# An antibody Fv against a DUF3567 family protein from Betaproteobacteria

Target sequence: MNLVYVSPQYQVVEYAGERGGFELINRQLGVGTYLRGEMADKFRRSLSDVFQEEPTEELVDEFLGNFDELMRQPAVFH

Starting Fv: VH: QVQLQESGPGLVKPSETLSLTCAVSGHSIGTVDNWGWIRQPPGRGLEWIGSIFGREFAFTNPSLKSRATISVDTSKNQFSLKLNSVTAADTAVYYCARLISLESKREYWGQGTLVTVSS VL: DIQLTQSPSFLSASVGDRVTIICRASQGILSSLAWYQQKPGKAPKLLIYAASSLQSGVPSRFSGSGSGTEFTLTISSLQPEDFATYYCQQYYVLPRTFGQGTKVEIK

This is the structural model for those sequences.
């Protein structure tokens, strides 16, 4: 379990191992989604691109906001 | 000023692949924006085809049964739509757009391009 | 998929009239609803986002209200340039969906 990012609106947790991936959480609504496999690989690359120039919280939240339409599950560890 | 322009063939034969490109100017295609394709059959309503962000995160409308592929070419500052195995039902005006999301409030549309699917 | 149903589908009105268009969602979408205006031969133009927030550059005679499953677009005093087709659109869950449209014509 590795806390990759946290803001008032979002939280991103990375998990290792057989069930490895990323948990994306909308903290205000208490819902989220879990990305694994190829989706997790794409997310890792995209997040790395966003972070390469020390982004603002606004920029990271804007990126994560694109996933809100997927965050319809109760926030739960995978 | 951000501008979007669709390009591609106006006529496509049934069973072939519809290919469109959206050129973006006044703004660099980055990782945070939602780039979408929307279509409108003549005289009918609007249908979201799909969106791409993060260069690789593409989501498409299940109604298209995985026929649609959306991609980004950052070197050309363009994003594209391919729609396989077209039929007359795919005849529409196709729009590219930078779409709103929960955290993004600015939206821009291309002027649209008519694609006719006919023998 | 979330179905959006607009009422009415067609509306005839005079300049100066107050116009009300309703959009109903098949399930709750909180406030993740947008309203668009489209004129013939043109791309849709975003008017309202988040159910009630006015997009920059849109005249204040346009307003939106509602949450959950029922939403309203109101034009307080119809102007000649407002004769168009209006669409609601949800962005609560994928796939994004649009209402069938409401055509507003001159009486």

The structures and binding effects described here, however plausible, were computed rather than measured.

## Heavy and light loops along the target's acidic helix

The first variant combined heavy Leu102→Asp in CDR-H3 with light Arg96→Lys in CDR-L3 (numbering is sequential along each chain). The leucine had rested against target Asp68, and the arginine had formed a salt bridge with target Glu69. What the pair did, basically, was leave predicted binding as it was, so the starting design stayed. Lysine kept the bridge, while aspartate sat near the like-charged Asp68. A new bridge from heavy Arg106 to target Glu62 may have offset that repulsion.

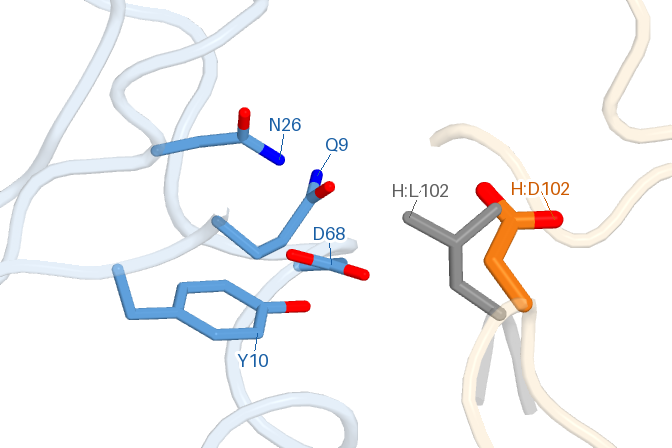
Heavy Leu102→Asp near target Tyr10 and Asp68, with the old side chain gray, the new one orange and target residues blue. In every panel, a dashed line is a polar contact in that particular model; the description keeps to bonds found in a majority of the models.

Next came heavy Val32→Ile in CDR-H1 and heavy Phe59→His in CDR-H2. The valine had touched target Leu59, Glu62 and Phe63, with a backbone hydrogen bond to Asn66, and the phenylalanine had lain against target Met39 and Leu70. This variant matched the starting design in predicted binding and was set aside. Isoleucine reproduced the valine's contacts, and histidine kept only Leu70, suggesting that its contact with Met39 was dispensable.

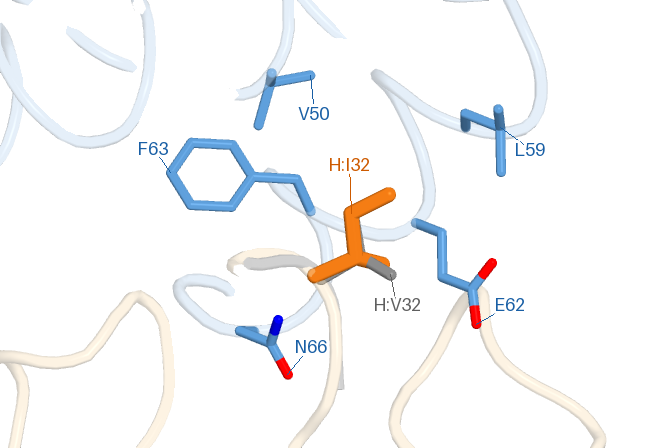
Heavy Val32→Ile beside target Leu59, Glu62, Phe63 and Asn66.

Heavy Asn34→Asp altered a CDR-H1 residue that had only grazed target Asn66. The predicted outcome, against the starting design, was a large loss. The variant could not be placed on the target with confidence, so its contacts are unknown. Plausibly, a negative charge at this spot was poorly tolerated opposite a helix already rich in carboxylates.

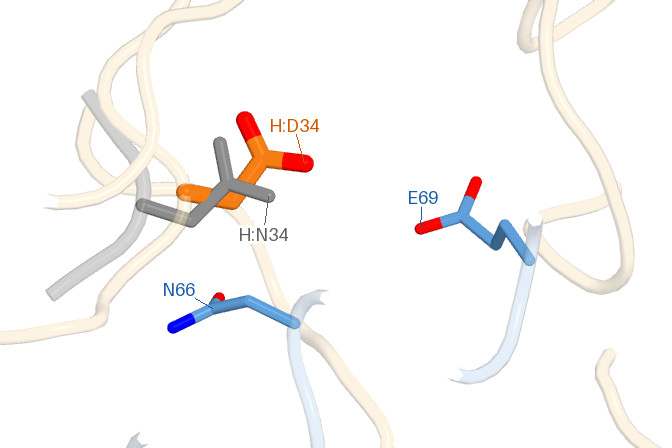
Heavy Asn34→Asp, laid onto the earlier design's pose, with target Asn66 and Glu69.

Heavy Gly54→Ala in CDR-H2 was then paired with heavy Glu103→Arg in CDR-H3. The glycine had made a backbone hydrogen bond to target Ser46. The glutamate had touched target Tyr10, Asp61 and Gly65, close to the like-charged Asp68. For this variant, predicted binding strength grew, and it became the best design so far.

Alanine kept the hydrogen bond and reached target Phe63. Arginine formed salt bridges with target Glu58 and Asp61, hydrogen-bonded to Gln9, and lay along Tyr10, Glu62 and Gly65. Both added nonpolar contact and a complementary charge could have helped, and their shares were not separated.

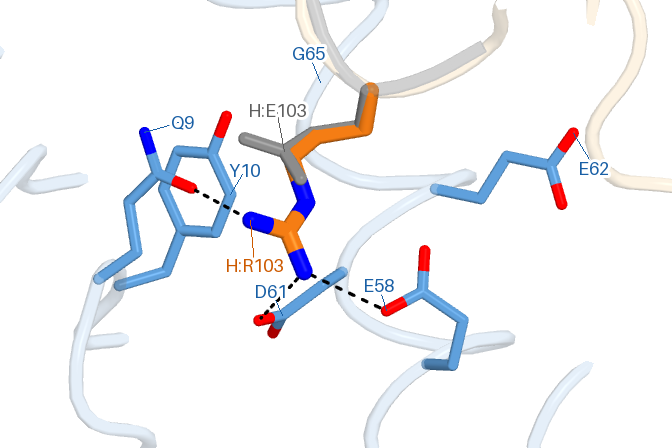
Heavy Glu103→Arg among target Gln9, Tyr10, Glu58, Asp61, Glu62 and Gly65.

The following variant carried heavy Val32→Thr and heavy Asn34→Phe, replacing the valine against target Leu59, Glu62 and Phe63 and the asparagine at the edge of Asn66. With these mutations, the Fv was predicted to bind much as before, and neither was kept. Threonine lost Leu59 but held the backbone bond to Asn66, against which the new phenylalanine also settled. Since a large ring fitted at heavy position 34, aspartate's trouble there was probably charge rather than size.

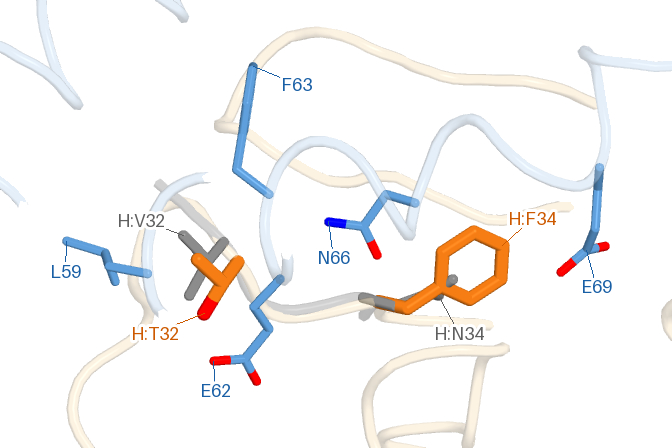
Heavy Val32→Thr and Asn34→Phe with target Leu59, Glu62, Phe63, Asn66 and Glu69.

Heavy Arg103→Ala shortened the side chain that had bridged to target Glu58 and Asp61 and reached Gln9 and Tyr10. The predicted consequence was weakened binding, so arginine stayed. Alanine touched only Glu62. This suggested that the arginine's reach and charge contributed something of their own, beyond relieving the original glutamate's repulsion.

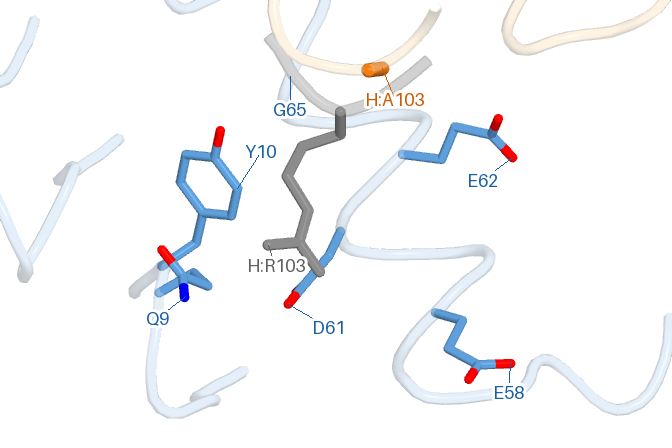
Heavy Arg103→Ala with target Gln9, Tyr10, Glu58, Asp61 and Glu62.

## Heavy position 31 and the face between two target helices

Heavy Thr31→Ile changed a CDR-H1 residue that had leaned on target Asp49. What it did was boost predicted binding, making this the best design so far. Isoleucine lay against target Ser46, Val50 and Phe63 instead, and the gain most likely came from covering that largely hydrophobic patch. Other contacts shifted too: heavy Arg103 gained a hydrogen bond to target Tyr10 and lost its bridge to Asp61.

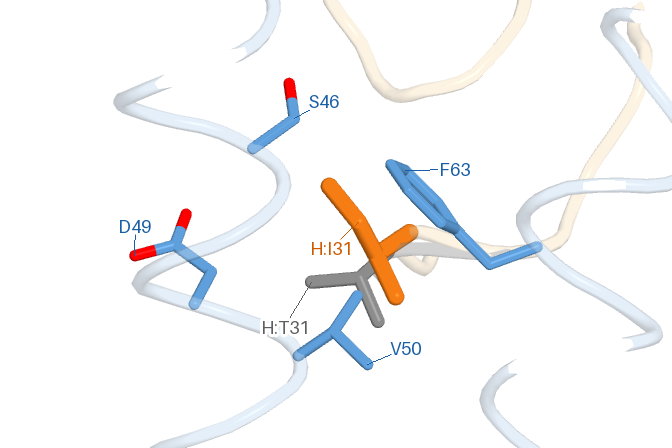
Heavy Thr31→Ile with target Ser46, Asp49, Val50 and Phe63.

Heavy Ile31→Val was tried with heavy Leu102→Tyr. The isoleucine had covered target Ser46, Val50 and Phe63, and the leucine had touched Asp68. The variant came out level with the best design so far in predicted binding and was not adopted. Valine gave up Ser46 but kept the hydrophobic partners, while tyrosine added target Gly65. A smaller branched side chain may suffice at heavy position 31, unless the tyrosine masked a loss.

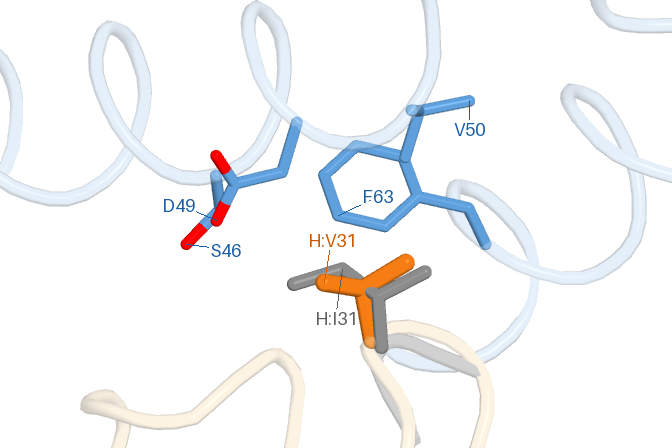
Heavy Ile31→Val with target Ser46, Asp49, Val50 and Phe63.

## The light chain and heavy CDR-H2 around target Phe67 and Leu70

Light Ser31→Asn in CDR-L1 came with light Leu94→Phe in CDR-L3. The serine had made no lasting contact with the target, and the leucine had touched Glu69. Relative to the best design so far, the predicted outcome was a gain, and both mutations were carried forward. Asparagine also stayed clear of the target, whereas phenylalanine spanned Glu69 and Leu70, and heavy Ala54 now met target Phe67. The ring's extra hydrophobic reach was the likelier explanation, though this variant did not isolate it.

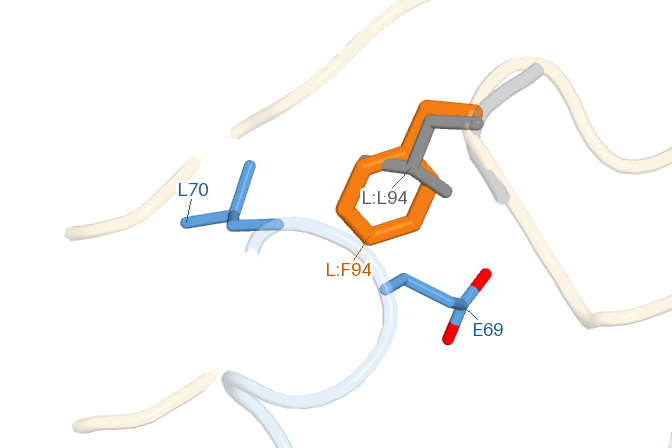
Light Leu94→Phe beside target Glu69 and Leu70.

Heavy Ala54→Pro replaced a residue that had touched target Phe63 and Phe67 and hydrogen-bonded through its backbone to Ser46. Predicted binding strength shrank, and alanine was retained. Proline still touched Ser46 and Phe63 but lost the hydrogen bond and Phe67, and heavy Ile31 slipped off Ser46 and Phe63. With its rigid ring and no backbone NH, proline probably disturbed a close fit.

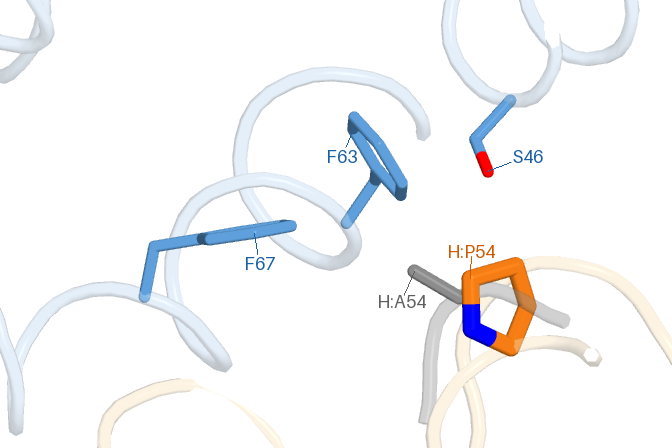
Heavy Ala54→Pro with target Ser46, Phe63 and Phe67.

Light Val93→Ile and light Phe94→Leu changed neighbours in CDR-L3, the valine having rested on target Arg72 and the phenylalanine on Glu69 and Leu70. With them, the Fv was predicted to bind less avidly, and the variant was dropped. Isoleucine kept Arg72, but leucine no longer reached Leu70, and heavy Ala54 lost target Phe67. That pointed toward the missing ring, although both mutations remained possible causes.

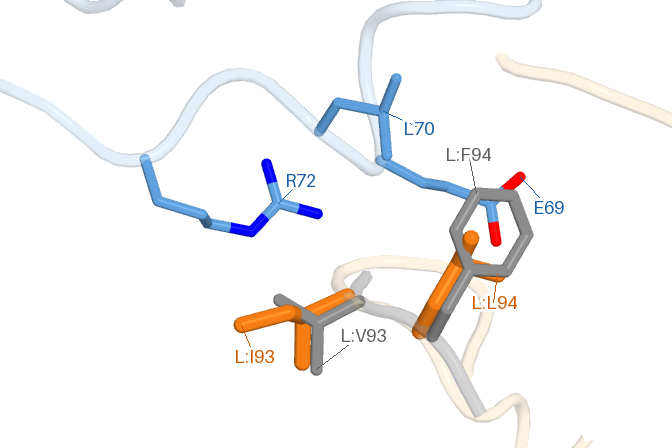
Light Phe94→Leu and Val93→Ile with target Glu69, Leu70 and Arg72.

Heavy Ala54→Val and heavy Phe57→Tyr enlarged two CDR-H2 residues. The alanine had sat by target Ser46, Phe63 and Phe67, and the phenylalanine among Met39, Lys42, Phe43 and Phe67. The predicted consequence was greatly weakened binding, so neither was kept.

Valine added target Asn66 but, like proline, lost the backbone bond to Ser46. Tyrosine hydrogen-bonded to the backbone of Met39 and Phe43, yet no longer packed against Phe43. Crowding at heavy position 54, a hydroxyl in a mostly hydrophobic pocket, or both could account for the loss.

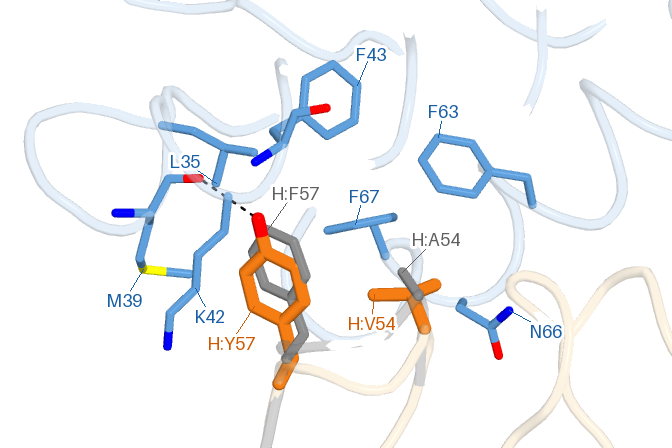
Heavy Phe57→Tyr and Ala54→Val with target Met39, Lys42, Phe43, Phe63, Asn66 and Phe67.

## Heavy CDR-H3 and light CDR-L3, from target Glu62 to Arg72

Heavy Arg98→Lys altered a CDR-H3 residue that had formed a salt bridge with target Glu62. The mutation left predicted binding essentially as it was and was not adopted. Lysine made no stable target contact, and heavy Ser104 also let go of Glu62, while heavy Asn34 gained a hydrogen bond to target Asn66. Either that bond compensated or the bridge had been worth little.

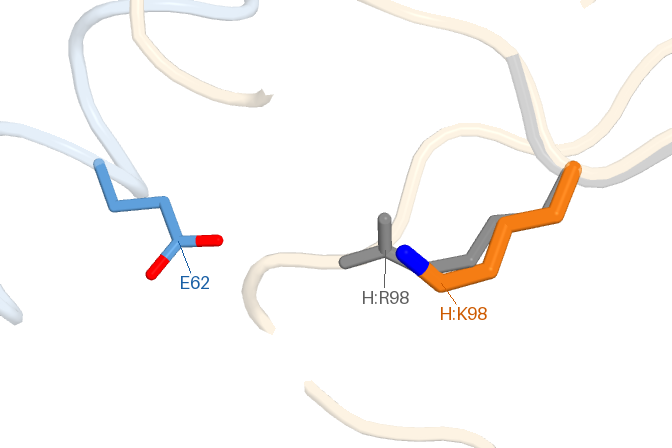
Heavy Arg98→Lys with target Glu62.

Light Val93→Ile was then made alone, at the residue resting on target Arg72. This Fv equalled the best design so far in predicted binding, and valine stayed. Isoleucine made the same contact. Its neutrality implied that the earlier loss with the light-chain pair came from Phe94→Leu, strengthening the case for the aromatic ring.

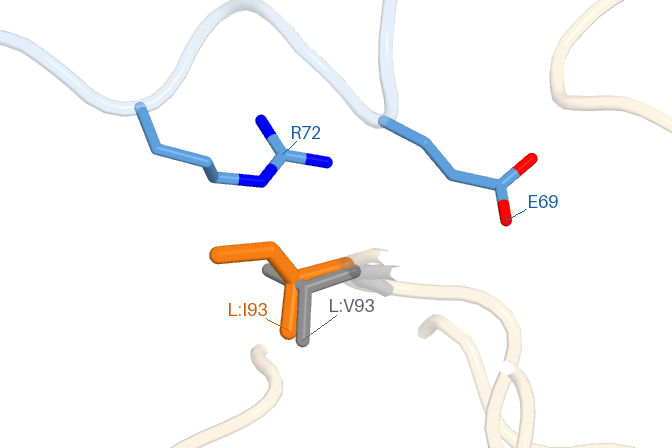
Light Val93→Ile with target Glu69 and Arg72.

Light Val93→Ala trimmed that same side chain beside target Arg72. Against the best design so far, the predicted outcome was a wash, and the mutation was not kept. Alanine only brushed Glu69 and Arg72, so packing from this position apparently counted for little. The bridge from heavy Arg98 to target Glu62 also disappeared, again without evident cost.

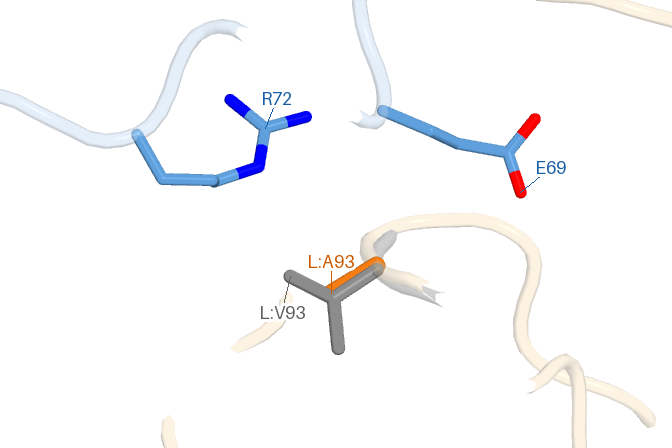
Light Val93→Ala with target Glu69 and Arg72.

Light Arg96→Lys, by itself this time, replaced the salt-bridge partner of target Glu69. Predicted binding strength persisted, and arginine was left in place. Lysine preserved both the packing and the bridge, suggesting that either cation could serve here.

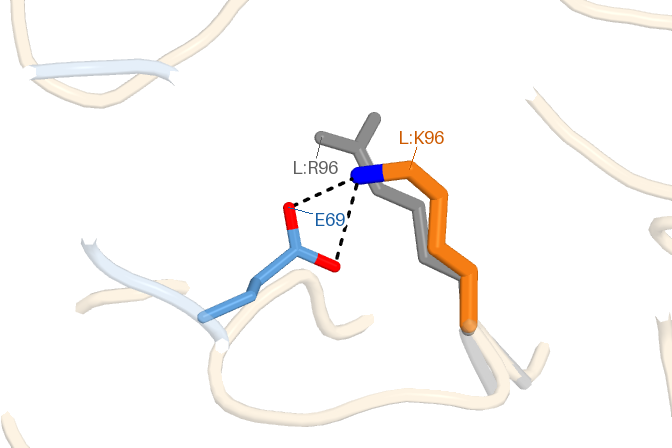
Light Arg96→Lys with target Glu69.

Heavy Leu102→Arg put a positive charge where leucine had touched target Asp68. With it, the Fv was expected to bind just as before, and leucine remained. Arginine lay against target Gly65 and Asp68 without forming a salt bridge, and heavy Arg103 lost its hydrogen bond to target Gln9. Variants with aspartate, tyrosine or arginine here had all come out level, so the position seemed permissive.

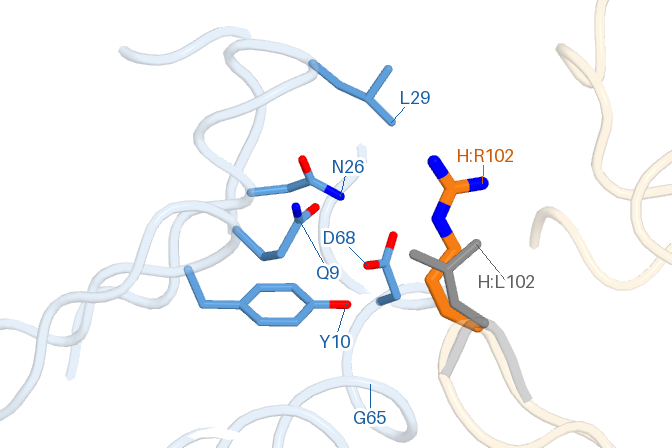
Heavy Leu102→Arg with target Gln9, Tyr10, Gly65 and Asp68.

## The whole interface and what the target wants

The best design overall carried heavy Thr31→Ile, Gly54→Ala and Glu103→Arg, with light Ser31→Asn and Leu94→Phe. Its interface was modelled with confidence, and it was predicted to bind far better than the starting Fv.

Final Fv: VH: QVQLQESGPGLVKPSETLSLTCAVSGHSIGIVDNWGWIRQPPGRGLEWIGSIFAREFAFTNPSLKSRATISVDTSKNQFSLKLNSVTAADTAVYYCARLISLRSKREYWGQGTLVTVSS VL: DIQLTQSPSFLSASVGDRVTIICRASQGILNSLAWYQQKPGKAPKLLIYAASSLQSGVPSRFSGSGSGTEFTLTISSLQPEDFATYYCQQYYVFPRTFGQGTKVEIK

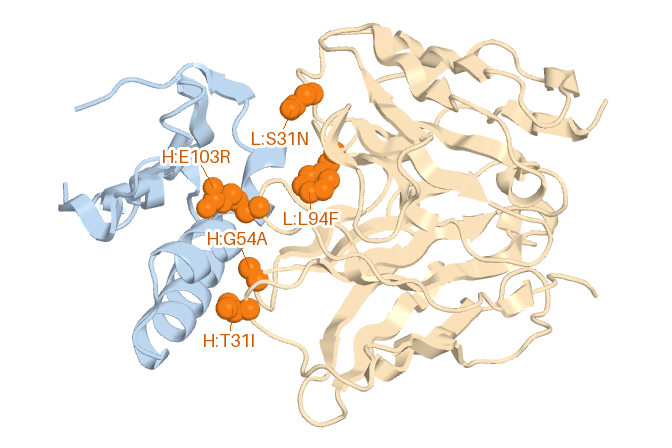
The final complex, with the target pale blue, the Fv pale orange and the side chains that differ from the start as orange spheres.

The predictions favored covering the target's hydrophobic helical face: a branched aliphatic residue at heavy 31 for Val50 and Phe63, and phenylalanine at light 94 to reach Leu70. Heavy 54 was best kept small, with its backbone bond to target Ser46 intact. Heavy Phe57 belonged to the same hydrophobic core, though it was never changed alone.

On the acidic side, they favored arginine at heavy 103, facing target Asp61 and reaching Gln9 and Tyr10. Either arginine or lysine served at light 96 opposite Glu69, while heavy 102 and light 93 allowed considerable freedom.

The things to avoid, by these predictions, were aspartate at heavy 34, proline at heavy 54, valine at heavy 54 together with tyrosine at heavy 57, and shortening heavy Arg103 or light Phe94.